Researcher: An arginine stands out at this site on the ribonuclease P protein component from Alphaproteobacteria, with side chains from two helices of an 89-residue minibinder gathered around it.

The target is: MTGRVETDVSDSGHQRSTRLKKRSQFLALASKGRKAPMPGLVLQALRRDDDGVARVGFTVTKKVGNSVVRNRTRRRLREAMRMVERETSLQGVDLVLIGRDGTRRRVFTDLVDDLRRALRKTDVIA

The starting binder is: HNEELKKKFREILKKAKSVDEALDMGQDLFEDTMDAYYDKVFATRQAAEAAGSEGARALAAAIIATLEKEWNIKLSLLLSFFSYLESLQ

The predicted pose of the binder on its target:
């Protein structure tokens, strides 16, 4: 993938989230973030002081299964997040989506609805 | 009473062959500890929902408040452990 980044961002009209990667960022969400446990995931959300694009992290606990199962679960969470991002631009917030045993069994449309409800409960969206 | 968690910190320090390995083991411990906390919260909420009474909801709220206090203590210890490990680099 080369040289087309500006076209992808500008054409969509929606700001894309970036990945939350640092351990310190994950720990800050665990300690200070609002939490919304749902049947298909747990959301942690922490409001920032800026209007920059959302940063989104994905965690899947070892209890969920082996690496193949955890990678699939992580992909499903990313796909659910992409669905929400098509509906709205998320700004000024750090998010962690936590995959659990229920995530891999959850019907995808229900998983997206869980995410919408979690985002409303944590005041990320209206 | 966080002696089990502190014992696990000591076990990590004995077993790890590098600071990076200790950090990875600490990350696993953090995730396991957090998962156990959320499992208990979710189970408590489900039991209250199933019971449906005001008394059951009040009891669940008290249990969840206690779980949160215990989690915050464990999280503080985990943060201190990570800080110590990073100071060794």
């Amino acid at each position: 993938m080369t040289g087309r980044v500006e076209t992808d961002v500008s054409d969509s009209g929606h700001q894309r989230s970036t990945r939350l990667k640092k351990r310190s960022q994950f720990l800050a969400l665990a300690s200070k973030g609002r939490k919304a446990p749902m049947p298909g995931l747990v959301l942690q959300a922490l409001r920032r002081d800026d209007d920059g694009v959302a940063r989104v992290g994905f965690t899947v606990t070892k209890k969920v299964g082996n690496s193949v199962v955890r990678n699939r679960t992580r992909r499903r969470l990313r796909e659910a997040m992409r669905m929400v991002e098509r509906e709205t631009s998320l700004q000024g917030v750090d998010l962690v989506l936590i995959g659990r045993d229920g995530t891999r069994r959850r019907v995808f449309t229900d998983l997206v609805d869980d995410l919408r409800r979690a985002l409303r409960k944590t005041d990320v969206i209206a | 009473h966080n002696e089990e968690l502190k014992k696990k910190f000591r076990e990590i320090l004995k077993k790890a062959k590098s600071v990076d390995e200790a950090l990875d083991m600490g990350q696993d411990l953090f995730e396991d500890t957090m998962d156990a906390y959320y499992d208990k919260v979710f189970a408590t909420r489900q039991a209250a929902e199933a019971a449906g009474s005001e008394g059951a909801r009040a009891l669940a709220a008290a249990i969840i408040a206690t779980l949160e206090k215990e989690w915050n203590i464990k999280l503080s210890l985990l943060l201190s452990f990570f800080s110590y490990l990073e100071s060794l680099q």

Modeller: That is target Arg23, met by the binder's second and third helices. Every structure and binding effect we discuss is computed, not measured.

Researcher: Would the binder mutant Asp39→Leu bind better or worse than the start?

Modeller: Worse, by prediction. Asp39, on the second helix, forms salt bridges with target Lys63 and Arg100. Leucine cannot pair with those charges, and the mutant has no reliable placement. The start remains the working design.

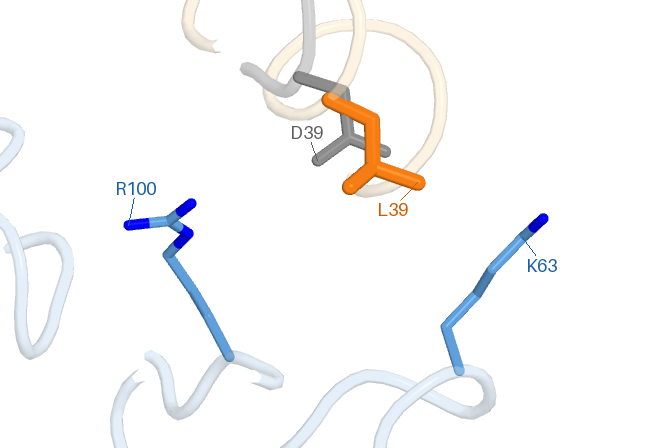
Asp39→Leu, with the old side chain gray, the new one orange, and target Lys63 and Arg100 blue. Only one of the repeated predictions is pictured each time, with dashes for its possible hydrogen bonds; the description keeps to bonds found in a majority of the models.

Researcher: Is Gln27→Asp a stronger binder?

Modeller: Yes, it is predicted to be stronger, and it becomes the working design. On the second helix, a hydrogen bond to target Arg23 becomes a salt bridge. That charge pairing probably outweighs binder Asp28 losing its packing against target Lys62.

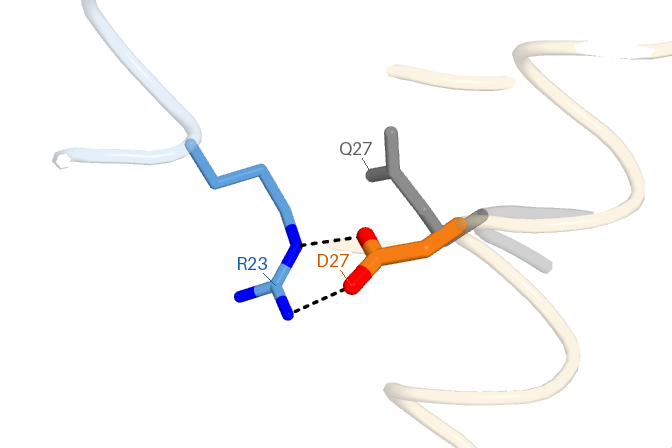
Gln27→Asp beside target Arg23.

Researcher: What is Leu23→Phe with Leu75→His likely to do to binding?

Modeller: Likely diminish it greatly. Binder Leu23 rests against target Arg23, and Leu75, on the third helix, against target Ala30 and Ser31. The mutant's docking is uncertain. Extra bulk or polarity may be responsible, but neither change can be singled out.

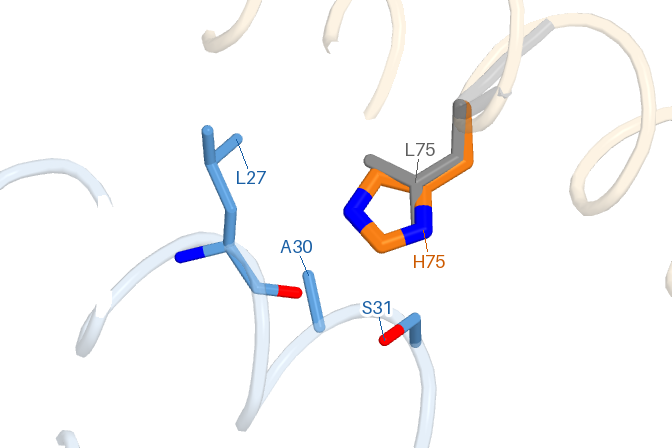
Leu75→His, overlaid on the earlier design's pose, near target Leu27, Ala30 and Ser31.

Researcher: Is it correct that Asp39→Gln outperforms the working design?

Modeller: No, it is predicted to underperform badly. Glutamine is polar but neutral, and no dependable complex emerges. Since leucine also falls short, target Lys63 and Arg100 seem to need a negative charge here.

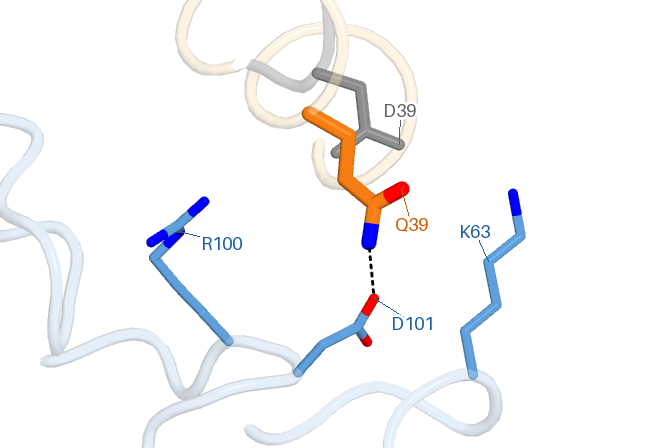
Asp39→Gln with target Lys63, Arg100 and Asp101.

Researcher: Would Met34→Gln bind better or worse?

Modeller: Far better, as modelled, so it carries forward. Methionine, midway along the second helix, lies against target Ile98, whereas glutamine hydrogen-bonds to target Gln44, apparently satisfying a polar partner within the interface. Binder Asp28 also gains a salt bridge with target Lys62.

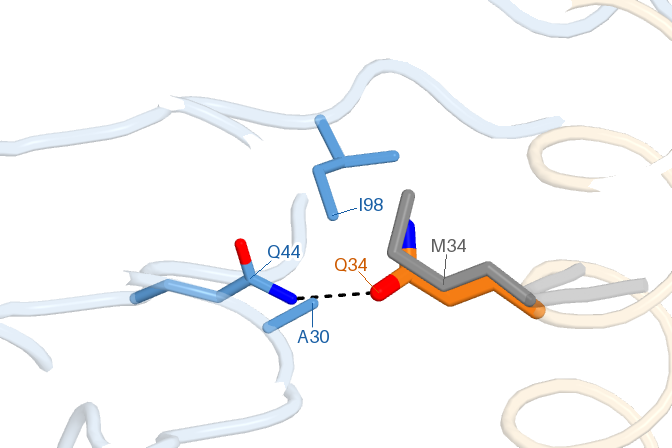
Met34→Gln among target Ala30, Gln44 and Ile98.

Researcher: Does Arg45→Asp with Phe82→Met make a stronger binder?

Modeller: No, the prediction is weaker. Aspartate removes a positive charge near target Lys121 but finds no lasting partner. On the third helix, methionine only grazes target Arg23 and Leu27, which phenylalanine covers, and binder Leu75 loses target Ala30. Lost packing is a plausible cause, though the changes aren't separated.

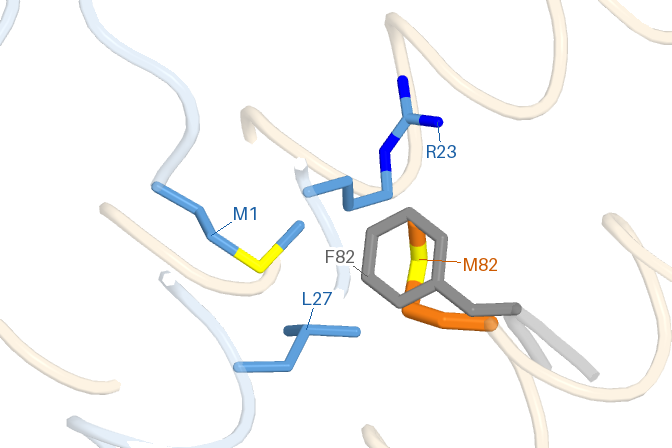
Phe82→Met near target Met1, Arg23 and Leu27.

Researcher: What is Asp35→Gly likely to do?

Modeller: It is expected to enhance binding, and it joins the working design. Aspartate packs against target Thr61 and pairs with Lys63, while glycine hardly reaches Thr61. However, binder Gln34 and Tyr38 both gain contact with target Ile98, so removing the side chain may let the second helix settle better.

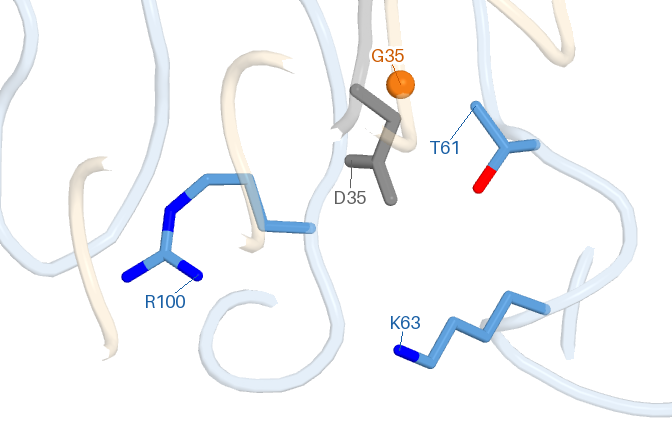
Asp35→Gly with target Thr61, Lys63 and Arg100.

Researcher: Is it fair to say Phe30→Leu with Phe42→Leu outperforms that design?

Modeller: No, its computed binding is far worse. Binder Phe30 spans target Phe26, Leu27 and Ala30, whereas leucine just brushes Leu27. At position 42, leucine keeps target Pro37 and Arg100 but loses Met38. Binder Gln34 also loses target Ile98. The smaller side chains probably fill this surface poorly, though their individual costs are unknown.

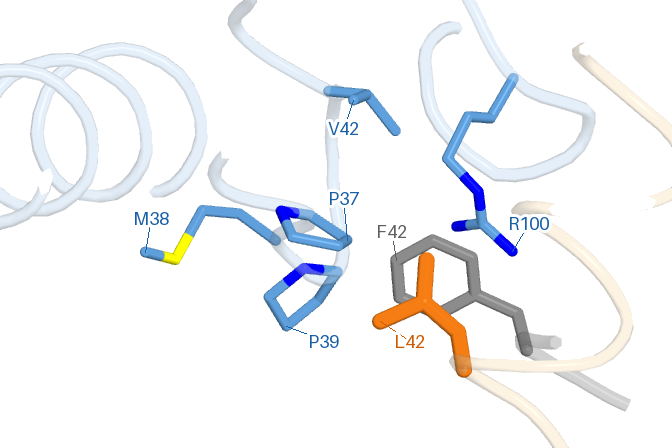
Phe42→Leu beside target Pro37, Met38, Pro39, Val42 and Arg100.

Researcher: Would Phe82→Glu bind better or worse?

Modeller: Much worse, by prediction. Glutamate still touches target Leu27 but loses the ring's packing against Arg23, and binder Glu86 loses its salt bridge there. New contacts, from binder Asp24 to target Arg23 and binder Asp32 to target Lys62, don't compensate. This spot appears to prefer a broad nonpolar face.

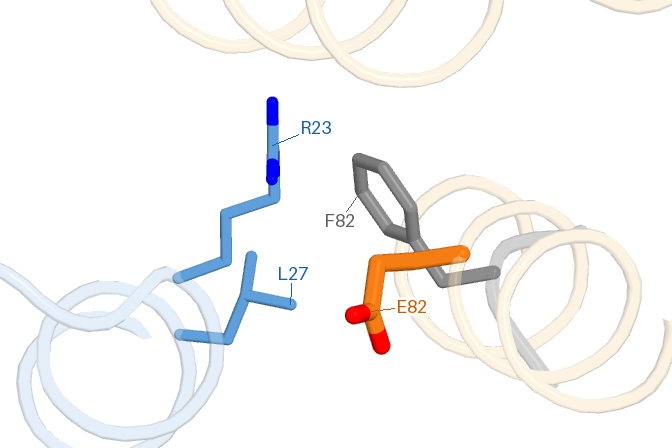
Phe82→Glu with target Arg23 and Leu27.

Researcher: Is Asp27→Glu a stronger binder?

Modeller: No, it is modelled as weaker. Glutamate retains the salt bridge to target Arg23 and adds packing, so the contacts don't explain the loss. The longer, more flexible chain may cost more to hold in place.

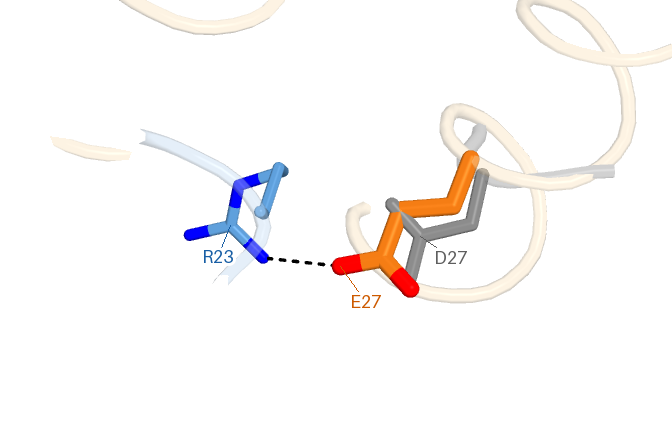
Asp27→Glu beside target Arg23.

Researcher: What should Gln34→Leu do to binding?

Modeller: It is expected to diminish it sharply. Leucine keeps contact with target Ile98 but cannot hydrogen-bond to Gln44. Binder Asp32 and Tyr38 gain packing against target Lys62 and Lys35 respectively, yet the missing bond seems to matter more.

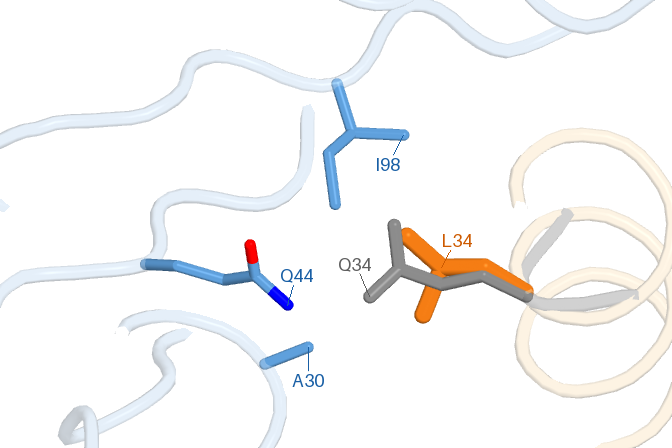
Gln34→Leu among target Ala30, Gln44 and Ile98.

Researcher: Does Asp27→Trp outperform the working design?

Modeller: No, it underperforms in the prediction. Tryptophan spreads over target Arg23, Phe26 and Leu27 but gives up the salt bridge. Binder Glu86 also loses its bridge to that arginine, while Asp24 gains one. A short acid appears to suit this position better than added surface.

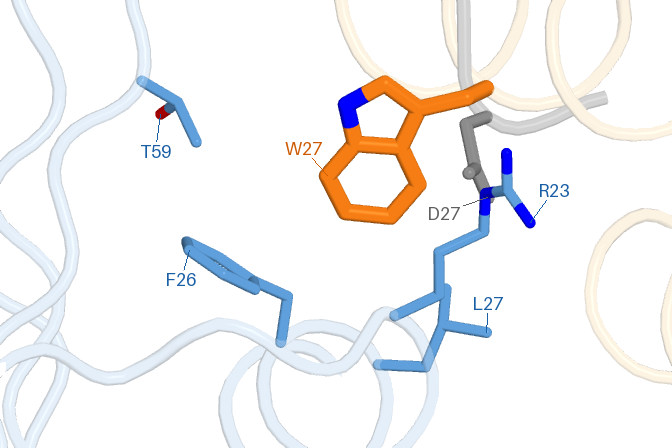
Asp27→Trp with target Arg23, Phe26, Leu27 and Thr59.

Researcher: Would Glu31→Leu bind better or worse?

Modeller: Neither; predicted binding is about the same, so it isn't kept. Glutamate, on the second helix, only skims target Thr61. Leucine packs against target Thr59, but binder Gln34 loses target Ile98, perhaps cancelling the gain.

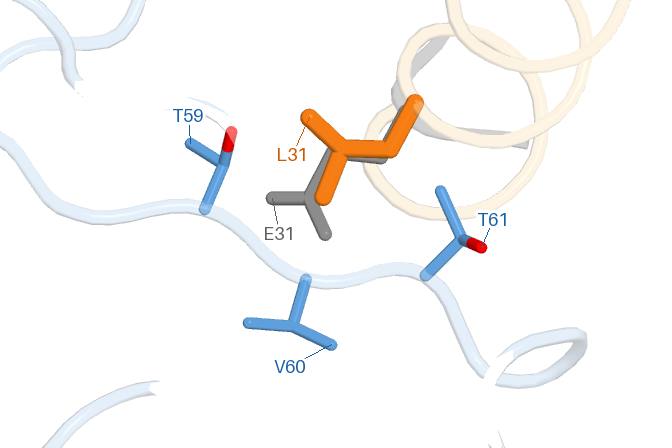
Glu31→Leu near target Thr59, Val60 and Thr61.

Researcher: Is Asp24→Lys a stronger binder?

Modeller: No, it is predicted to bind about as well, and Asp24 stays. Neither side chain holds a steady target contact from this second-helix position, which probably explains why reversing the charge is tolerated.

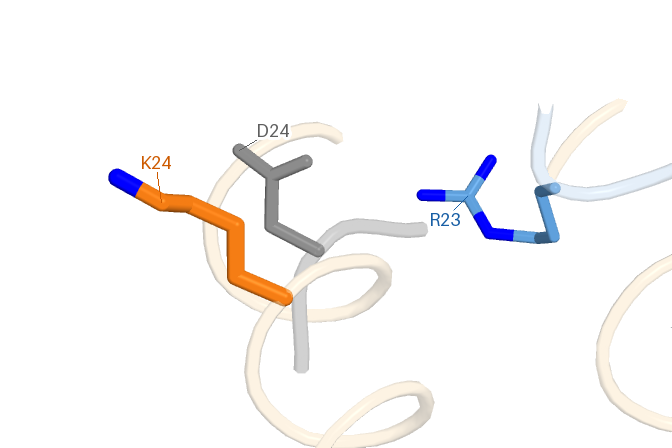
Asp24→Lys with target Arg23.

Researcher: What is the likely effect of Gln34→Ser?

Modeller: A large drop in predicted binding. Glutamine reaches target Gln44 and Ile98, whereas the serine mutant cannot be placed with confidence. Serine can hydrogen-bond but is probably too short, suggesting that reach matters alongside polarity.

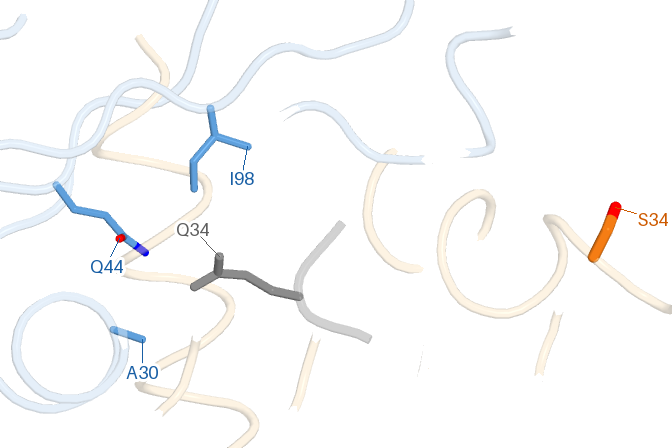
Gln34→Ser, overlaid on the earlier design's pose, with target Ala30, Gln44 and Ile98.

Researcher: Is it correct that Glu31→Ile with Leu79→Ile outperforms the working design?

Modeller: Correct, as computed, and both changes carry forward. Ile31 replaces glutamate's glancing contact with packing against target Thr59 and Thr61, where its branched shape may fit well. Ile79, on the third helix, meets target Leu27 as leucine does. Neither change is isolated, so the credit belongs to the pair.

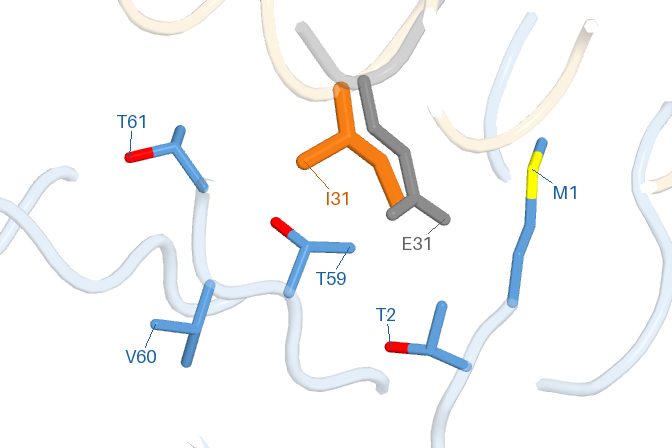
Glu31→Ile near target Met1, Thr2, Thr59, Val60 and Thr61.

Researcher: Would Glu86→Asp bind better or worse?

Modeller: About the same, by prediction, so Glu86 stays. The shorter acid, near the end of the third helix, loses the salt bridge to target Arg23, which suggests that this bridge contributes little.

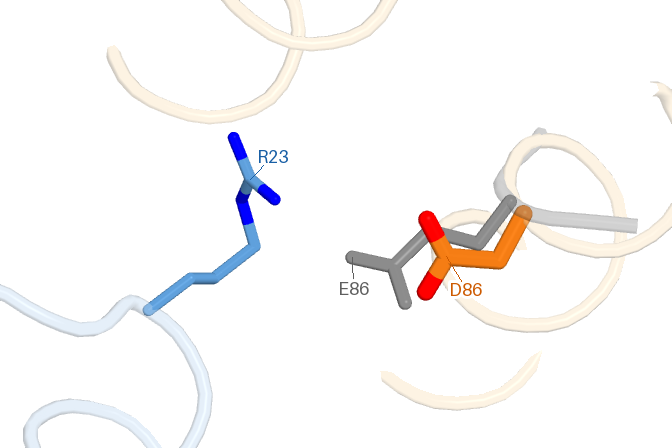
Glu86→Asp with target Arg23.

Researcher: Which design comes out best overall?

Modeller: The one carrying Gln27→Asp, Glu31→Ile, Met34→Gln, Asp35→Gly and Leu79→Ile. It is predicted to bind far better than the start, with a confidently modelled interface.

Its sequence is: HNEELKKKFREILKKAKSVDEALDMGDDLFIDTQGAYYDKVFATRQAAEAAGSEGARALAAAIIATLEKEWNIKLSLLISFFSYLESLQ

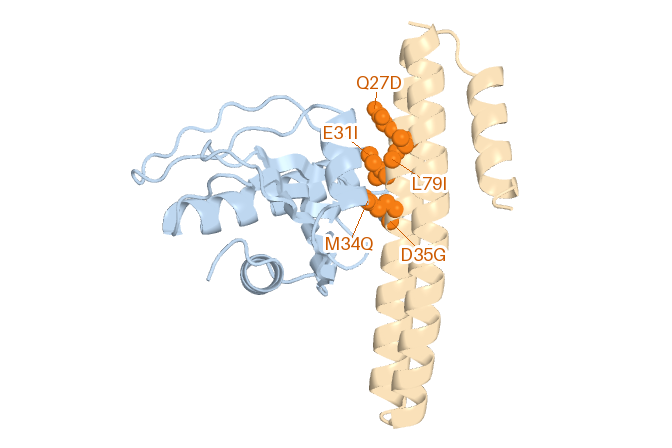
The final complex, with the target pale blue, the binder pale orange, and side chains that differ from the start as orange spheres.

Researcher: What does this target want from a binder?

Modeller: The predictions favor well-placed polar partners on the second helix: Asp27 for target Arg23, Asp39 for target Lys63 and Arg100, and Gln34 reaching target Gln44. Glycine is preferred to aspartate at binder position 35.

Around these, they favor nonpolar packing, with binder Phe82 against target Arg23 and Leu27. Paired changes also support binder Phe30 and Phe42, Leu23 and Leu75, and Ile31 and Ile79, with less certainty about each residue alone.

They argue against neutral residues at binder position 39, longer or bulkier ones at 27, nonpolar or short ones at 34, and an acid at 82. Positions 24 and 86 look more forgiving, so even on this positively charged site, an acid's predicted value depends on where it sits.